The target is a universal stress protein family protein from Caballeronia, possibly a single domain of it.

Target sequence: MRCIVVAYNGSECALGAALFAKHMAQQRGARLHILTVARVPAVGFDACMNEIMEQRIAHWEQALSVLKARLPDTQDTIRLSLRTGDPWREIVDYAAEHGAGEIVVGCRRYWLGRWPASHVVRRVVAHARCAVTVVPKPGRAFTATHGHAVA

Starting nanobody binder, numbered sequentially along the chain: QVQLVESGGGLVQAGGSLRLSCAASRRTDGVKAMAWFRQAPGKEREFVAKIRWDIDLETYGDSVKGRFTISRDKGKNTVYLQMDSLKPEDTAVYYCAAARNPQGYGRPSYYDYWGQGTQVTVSS

The two are predicted to dock like this:
Amino acid sequence: MRCIVVAYNGSECALGAALFAKHMAQQRGARLHILTVARVPAVGFDACMNEIMEQRIAHWEQALSVLKARLPDTQDTIRLSLRTGDPWREIVDYAAEHGAGEIVVGCRRYWLGRWPASHVVRRVVAHARCAVTVVPKPGRAFTATHGHAVA
Amino acid sequence: QVQLVESGGGLVQAGGSLRLSCAASRRTDGVKAMAWFRQAPGKEREFVAKIRWDIDLETYGDSVKGRFTISRDKGKNTVYLQMDSLKPEDTAVYYCAAARNPQGYGRPSYYDYWGQGTQVTVSS
């Protein structure tokens, strides 16, 4: 069964996406890959930036440790990966390299006619070579008008 | 003390694959992460890959991501490095390392125990 890749950046939207992706993987009998990308500064990555990247990597290792504790995995079907680079590019490349059947990303809710604000989500949707599922943030915005959570 | 023994090195043509193994002489409750480093002649030791033992988190150096995979055998004190799409630039002595502090990154000083190394040679 082709694996599912979920992007995780520590936000509430990303946690919701990870939980959704875990459920999806269980239903399909697929492995789940939780991918975090430690962003490299816009001017590029070089050896002079090693200390900054070390601090970012340590931060994400801790965040992923917390996430793992919140996602019970009794059948050992979840893999965690941390990459450095440009988030949307690393997500698309990772999914292709692992033959993923689907990429799951979280996003904020948006108004009709406005696309998700996240640069990463837009680029992943545009460049992915597999299905992309966008999971909106569950939140109070849904309770203000309709009184329902929306998928 | 933990002793690390690497195996699986050898000569391979560009585009080929190798799988390295690193066996620990004994299990230690203090080891929280294991990693691979490599050193080409005349160069500094370069970080290749790390796996955190407690959460199975994999981290890779930029030069090998997408081509190399670190893994471990949960029933043994063994870590592996699957190396695919090998290039001549991957030619080096590969070292296994282990750390009691899981939160280090690619500096050799974060690692408490080291193996003797195994040679990998990739020909054109």
């Amino acid at each position: 069964m082709r694996c599912i890749v979920v992007a995780y950046n520590g936000s509430e939207c990303a946690l919701g996406a990870a939980l959704f992706a875990k459920h999806m993987a269980q239903q399909r009998g697929a492995r789940l890959h939780i991918l975090t990308v430690a962003r490299v500064p816009a001017v590029g990555f070089d050896a002079c930036m090693n200390e900054i990247m070390e601090q970012r990597i340590a931060h994400w290792e801790q965040a992923l440790s917390v996430l793992k504790a919140r996602l019970p995995d009794t059948q050992d079907t979840i893999r965690l990966s941390l990459r450095t680079g440009d988030p949307w590019r690393e997500i698309v490349d990772y999914a292709a390299e692992h033959g993923a059947g689907e990429i799951v990303v979280g996003c904020r809710r948006y108004w009709l006619g406005r696309w998700p604000a996240s640069h990463v989500v837009r680029r992943v949707v545009a460049h992915a070579r597999c299905a992309v599922t966008v999971v909106p943030k569950p939140g109070r915005a849904f309770t203000a008008t309709h009184g329902h959570a929306v998928a | 003390q933990v002793q690390l023994v690497e195996s699986g090195g050898g000569l391979v043509q560009a585009g080929g694959s190798l799988r390295l193994s690193c066996a620990a002489s004994r299990r230690t409750d203090g080891v929280k992460a294991m990693a691979w480093f490599r050193q080409a002649p005349g160069k500094e030791r370069e970080f290749v890959a790390k796996i955190r033992w407690d959460i199975d988190l994999e981290t890779y150096g930029d030069s090998v991501k997408g081509r190399f995979t670190i893994s471990r055998d949960k029933g043994k004190n063994t870590v592996y490095l699957q190396m695919d799409s090998l290039k001549p630039e991957d030619t080096a002595v590969y070292y296994c390392a282990a750390a009691r502090n899981p939160q280090g990154y690619g500096r050799p000083s974060y690692y408490d125990y080291w193996g003797q190394g195994t040679q990998v040679t990739v020909s054109s």

All structures and outcomes described here are computed predictions, and none has been measured experimentally.

What does W53L, in the binder's CDR2, do to the starting design? Predicted affinity increases, and this mutant becomes the current lead. Neither tryptophan nor leucine makes lasting contact with the target, and the neighboring binder Arg52 stops resting against target Glu61, so the contacts do not explain the gain.

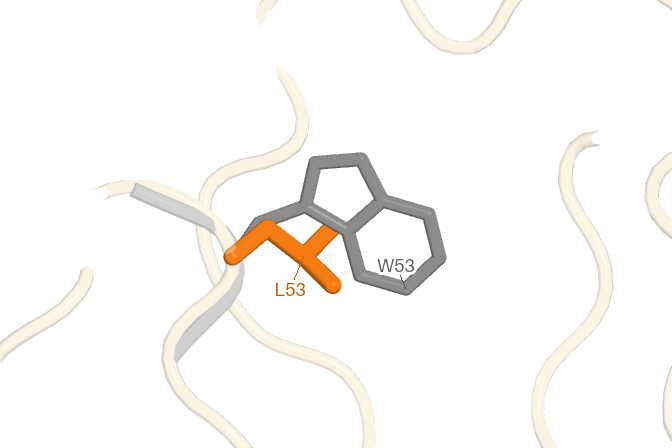
W53L has no target residue near enough to draw; in close-ups, old side chains are gray, new ones orange and target residues blue. Here and below, any dashes link polar atoms that lie close in one sampled model; the discussion ignores those that don't recur across predictions.

How does the current lead respond to E58W in CDR2 with P102N in CDR3? The mutant ranks lower. Binder Glu58 forms a salt bridge with Arg79 on a target strand and pairs backbones with Leu80 and Leu82. Tryptophan keeps the pairing and lies against target His33 and Arg79, but gives up the salt bridge, a plausible cost. Binder position 102 only grazes target Glu61 either way.

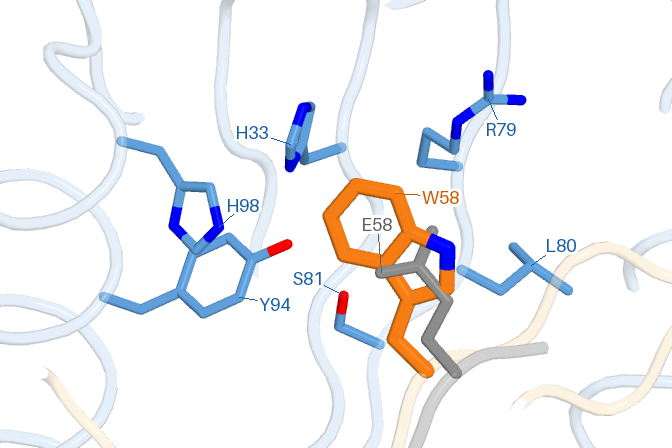
E58W with target His33, Arg79, Leu80 and Ser81.

What happens when CDR2 takes I55L and D56V? Predicted affinity decreases sharply. Binder Ile55 touches Ser65 and Lys68 on the target helix and Leu80 on the strand, whereas leucine loses Leu80. Valine removes the binder's Asp56 from beside the like-charged target Asp76, yet only brushes Arg79 and Leu80. The lost hydrophobic contact may matter, but neither mutation is tested alone.

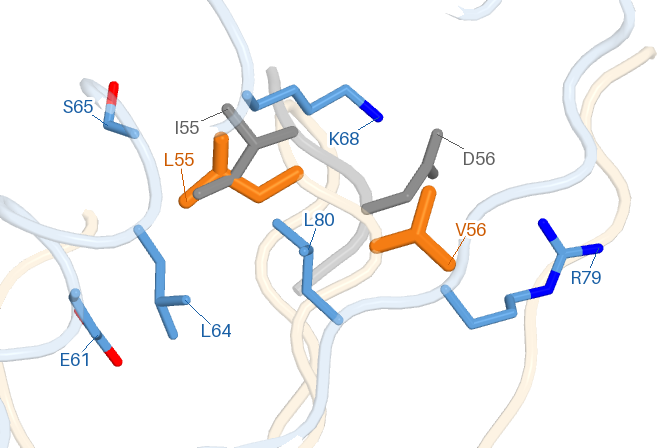
I55L and D56V near target Ser65, Lys68, Arg79 and Leu80.

How does a mutant with L57R in CDR2 and P102L in CDR3 fare? It is strongly disfavored by the calculation, which cannot place it reliably on the target. Binder Leu57 sits between helix and strand, against target Glu61, Leu64, Leu80 and Ser81. Arginine would bring a charge into that partly oily groove, making it a likelier cause than the change at the peripheral position 102.

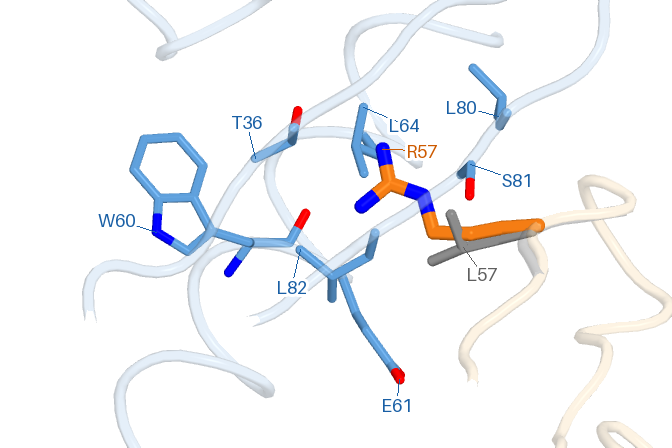
L57R overlaid on the current lead's pose, with target Glu61, Leu64, Leu80 and Leu82.

What comes of Y105G with Y110R, both in CDR3? The ranking is essentially unchanged, and the current lead stays. Glycine gives up binder Tyr105's contact with target Ile57. Meanwhile, binder Tyr110's hydrogen bond to target Glu54 becomes a salt bridge from arginine, and binder Arg107 gains one with target Glu51. Better charge pairing may offset the lost ring.

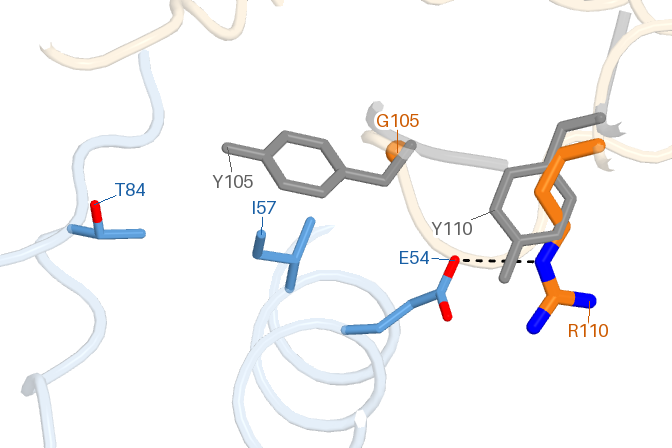
Y105G and Y110R with target Glu54, Ile57 and Thr84.

Where do the CDR2 mutations R52Y, D56V, L57A and T59F leave the binder? It comes out far behind in the prediction, without a dependable binding arrangement. Tyrosine cannot reproduce binder Arg52's salt bridge to target Glu61, and alanine would leave much of the groove empty. Valine again replaces binder Asp56, while phenylalanine adds bulk where Thr59 skims target Glu61 and Leu82. The blame cannot be apportioned.

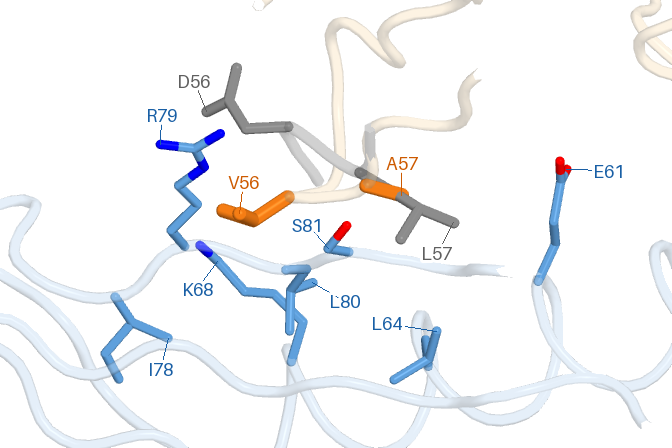
L57A and D56V overlaid on the current lead's pose, with target Leu64, Lys68, Arg79 and Leu80.

What is the effect of L57K by itself? Predicted affinity decreases greatly, and the modelled placement is again uncertain. Here the loss belongs to a single mutation. Although target Glu61 could in principle pair with lysine, the groove beside target Leu64 and Leu80 appears to need a hydrophobic side chain.

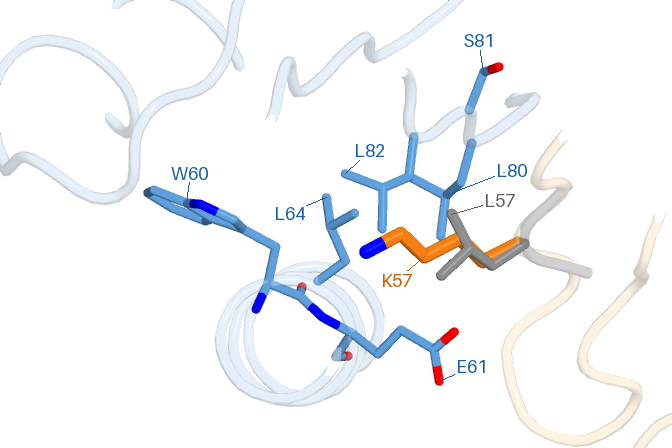
L57K overlaid on the current lead's pose, with target Glu61, Leu64, Leu80 and Leu82.

How does CDR3 take P102L together with G106A? This mutant ranks higher and becomes the current lead. Binder Leu102 stays as marginal to target Glu61 as proline is. Unlike the glycine it replaces, Ala106 makes a backbone hydrogen bond to target Glu54, and binder Tyr105 adds its own while settling against that residue. Binder Arg107 loses its hold on Glu54, and Arg52 gains a hydrogen bond to target Ser65. Alanine may steady the loop, though the two mutations share the credit.

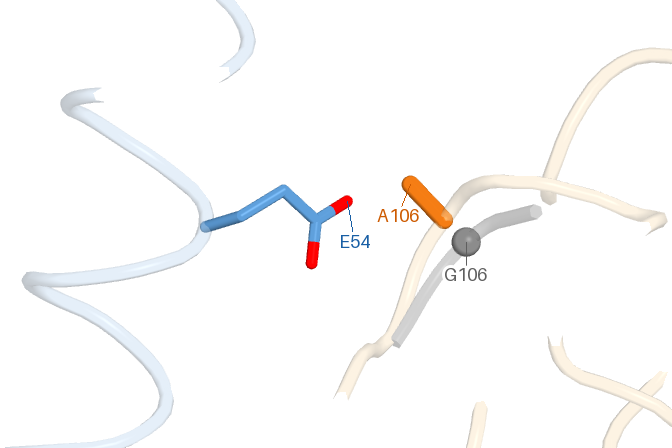
G106A beside target Glu54.

What follows from D56G in CDR2 and R107N in CDR3? The pair is favored by the calculation, and both enter the current lead. Binder Arg107 by now only skirts target Asn50, Glu51 and Glu54, whereas Asn107 adds a backbone hydrogen bond to Glu54. Binder position 56 remains in faint contact with target Leu80, and Arg52 trades its bond to target Ser65 for a place against Glu61. The new hydrogen bond may help, as may glycine's freedom to bend CDR2.

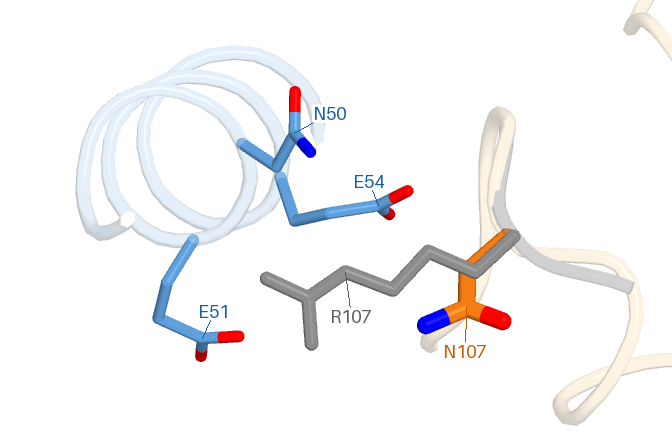
R107N with target Asn50, Glu51 and Glu54.

How do G56S in CDR2 and G104E in CDR3 compare with the current lead? The mutant ranks much lower. Serine, like glycine, hardly reaches target Leu80, but binder Glu104 presses its negative charge against target Glu54. Binder Ala106 loses its bond to Glu54, and Arg52 shifts to target Ser65, losing its salt bridge with Glu61. Repulsion is a likely cause, although an effect of serine cannot be excluded.

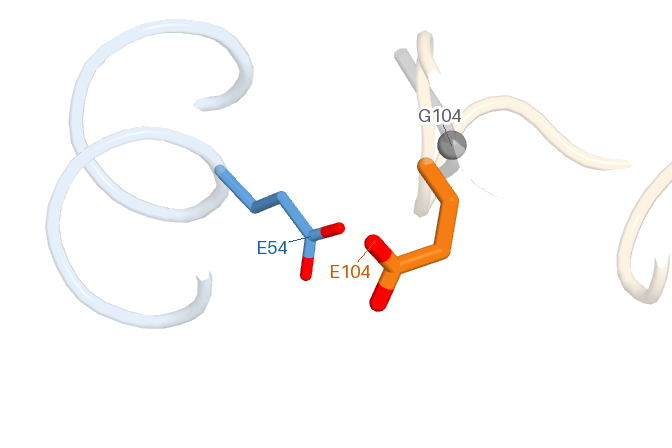
G104E beside target Glu54.

What does the calculation make of R52F in CDR2 with A106Y in CDR3? It strongly disfavors them. Binder Arg52 lies along target Glu61, making a salt bridge and a hydrogen bond to its backbone; phenylalanine loses all this and merely brushes Ser65. Binder Tyr106 keeps the backbone bond to target Glu54 and reaches Asn50, but Tyr105 loses its own bond. New contacts from binder Ile55 and Thr59 apparently cannot compensate.

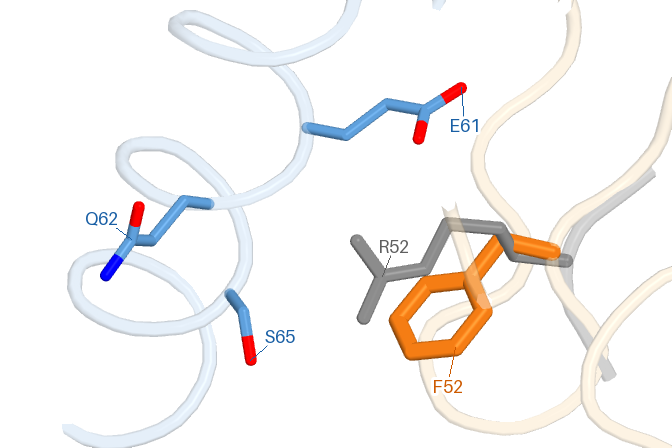
R52F with target Glu61, Gln62 and Ser65.

What if T59P and A106P put proline into CDR2 and CDR3? Predicted affinity decreases steeply, and no trustworthy complex emerges. Proline restricts the backbone and lacks an amide hydrogen. It could therefore break binder Ala106's bond to target Glu54, or distort the stretch beside binder Glu58 that pairs with the target strand.

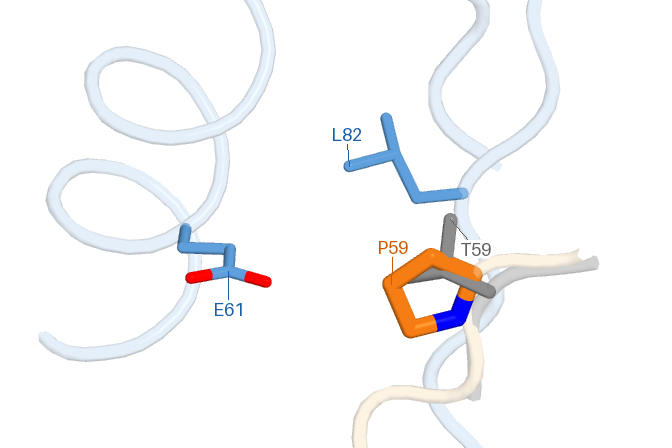
T59P with target Glu61 and Leu82.

How does the binder fare with G30S and V31I in CDR1 plus L57I and E58D in CDR2? It comes out ahead in the prediction, and the current lead takes on all four. The CDR1 positions stay clear of the target. Binder Ile57 still meets target Glu61, Leu64 and Leu80, though no longer Ser81 or Leu82. The shorter Asp58 retains the salt bridge to target Arg79 and the backbone pairing with Leu82, giving up the Leu80 pairing but adding a hydrogen bond to Ser81. Binder Ile55 leaves target Lys68. A better fit to the strand is plausible, but no mutation is isolated.

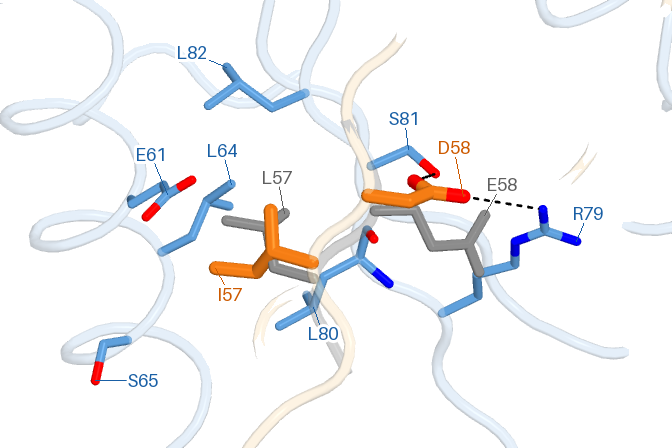
L57I and E58D with target Glu61, Leu64, Arg79, Leu80, Ser81 and Leu82.

What is the result of D58S in CDR2 with Y110L in CDR3? The mutant ranks far lower. Serine keeps the backbone pairing with target Leu82 but loses both Arg79 and Ser81. Leucine scarcely reaches target Glu54, which binder Tyr110 leans against, and framework Lys65 loses its hydrogen bond to the backbone of target Thr84. Losses at both the strand and the helix probably contribute.

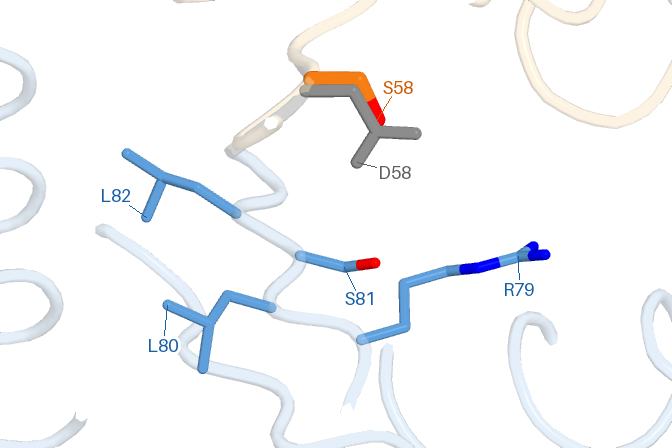
D58S with target Arg79, Leu80, Ser81 and Leu82.

What does T59F do on its own? Predicted affinity decreases. Where binder Thr59 only skims the surface, phenylalanine lies against target Ile57, Leu82, Arg83 and Thr84. However, binder Ile55 loses target Leu80, and Arg52 moves from target Glu61 to Ser65. The ring seems to make its contacts at the expense of the rest of CDR2.

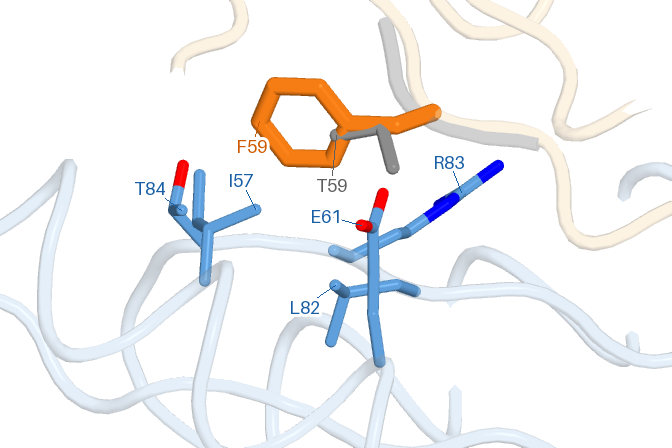
T59F with target Ile57, Leu82, Arg83 and Thr84.

Where does the CDR2 pair R52Y and I57M rank? It falls far below the current lead. Tyrosine rests against target Glu61 as arginine does, and methionine extends the groove contacts to target Ser81 and Leu82. Binder Ile55 and Tyr60 gain contacts too, but Lys50 loses its salt bridge to target Glu61, and Lys65 its bond to target Thr84. Leaving Glu61 with less positive charge nearby may be the cost, though methionine could also contribute.

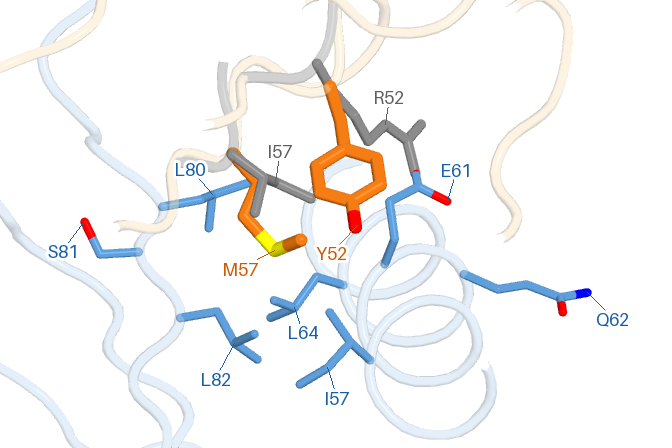
I57M and R52Y with target Glu61, Leu64, Leu80 and Leu82.

How are I57R in CDR2 and A106N in CDR3 received? They are heavily disfavored by the calculation, which settles on no reliable placement. Binder Ile57's hydrophobic fit against target Leu64 and Leu80 is traded for a charge, echoing the earlier arginine and lysine mutants. What asparagine does to binder Ala106's bond with target Glu54 cannot be read from this result.

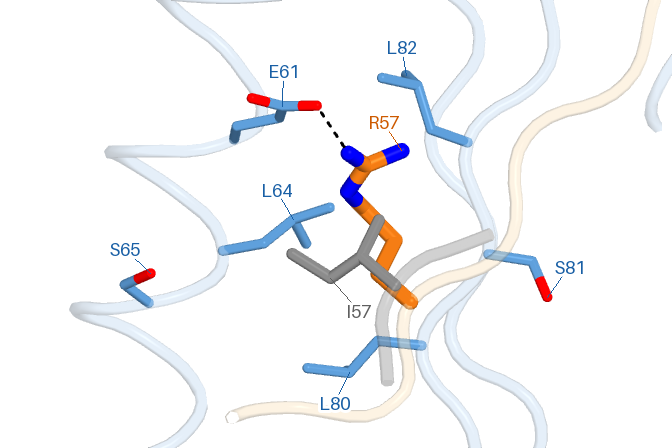
I57R overlaid on the current lead's pose, with target Glu61, Leu64, Leu80 and Leu82.

What happens with I55V, D58N and T59L in CDR2 plus Q103N in CDR3? The mutant comes out behind in the prediction. Binder Asn58 hydrogen bonds well along target Leu80, Ser81 and Leu82 but cannot form the Arg79 salt bridge. Valine keeps target Leu80 while swapping Ser65 for Lys68, leucine reaches target Ile57 and Leu82, and binder position 103 loses its faint contact. Binder Lys65 also lets go of target Thr84. The missing charge is one plausible cause among several.

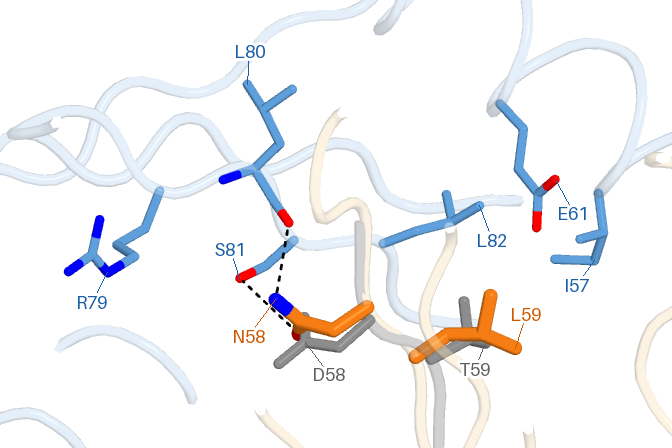
D58N and T59L with target Ile57, Arg79, Leu80, Ser81 and Leu82.

The best design overall carries G30S, V31I, W53L, D56G, L57I, E58D, P102L, G106A and R107N. It ranks far higher than the start, and its interface is modelled with confidence.

Final sequence: QVQLVESGGGLVQAGGSLRLSCAASRRTDSIKAMAWFRQAPGKEREFVAKIRLDIGIDTYGDSVKGRFTISRDKGKNTVYLQMDSLKPEDTAVYYCAAARNLQGYANPSYYDYWGQGTQVTVSS

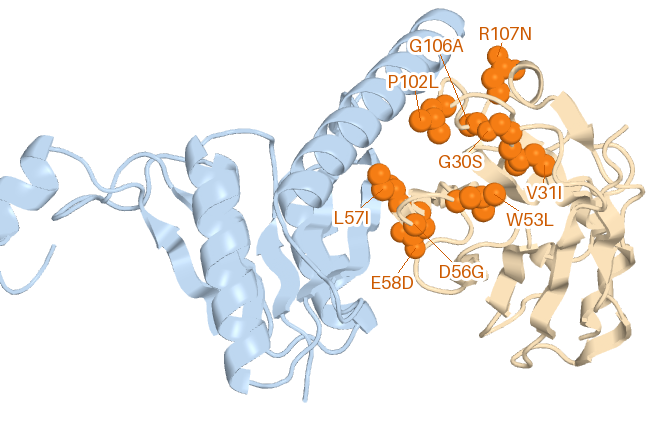
The final complex, with the target pale blue, the binder pale orange and side chains that differ from the start as orange spheres.

The predictions favor a CDR2 that spans the target's helix and strand. Binder position 57 wants isoleucine or leucine in the groove by target Leu64 and Leu80, with Ile55 also covering Leu80. Position 58 does best with an acid that meets target Arg79 while its backbone pairs with Leu82. Binder Lys50 and Arg52 supply positive charge beside target Glu61, and framework Lys65 and Lys74 pair with target Glu90 and Asp76. In CDR3, the favored arrangement has binder Tyr105, Ala106 and Asn107 making backbone hydrogen bonds to target Glu54, with Tyr105 against target Met53 and Ile57, and Tyr110 against Glu54.

In the binder, the predictions argue against lysine at 57 and a bulky ring at 59, each tested alone. From combined mutations, they also caution against arginine or alanine at 57, losing the acid at 58, aromatics at 52, an acid at 104, and proline at 59 or 106. Extra contacts tend not to raise predicted affinity when they come at the cost of these anchors.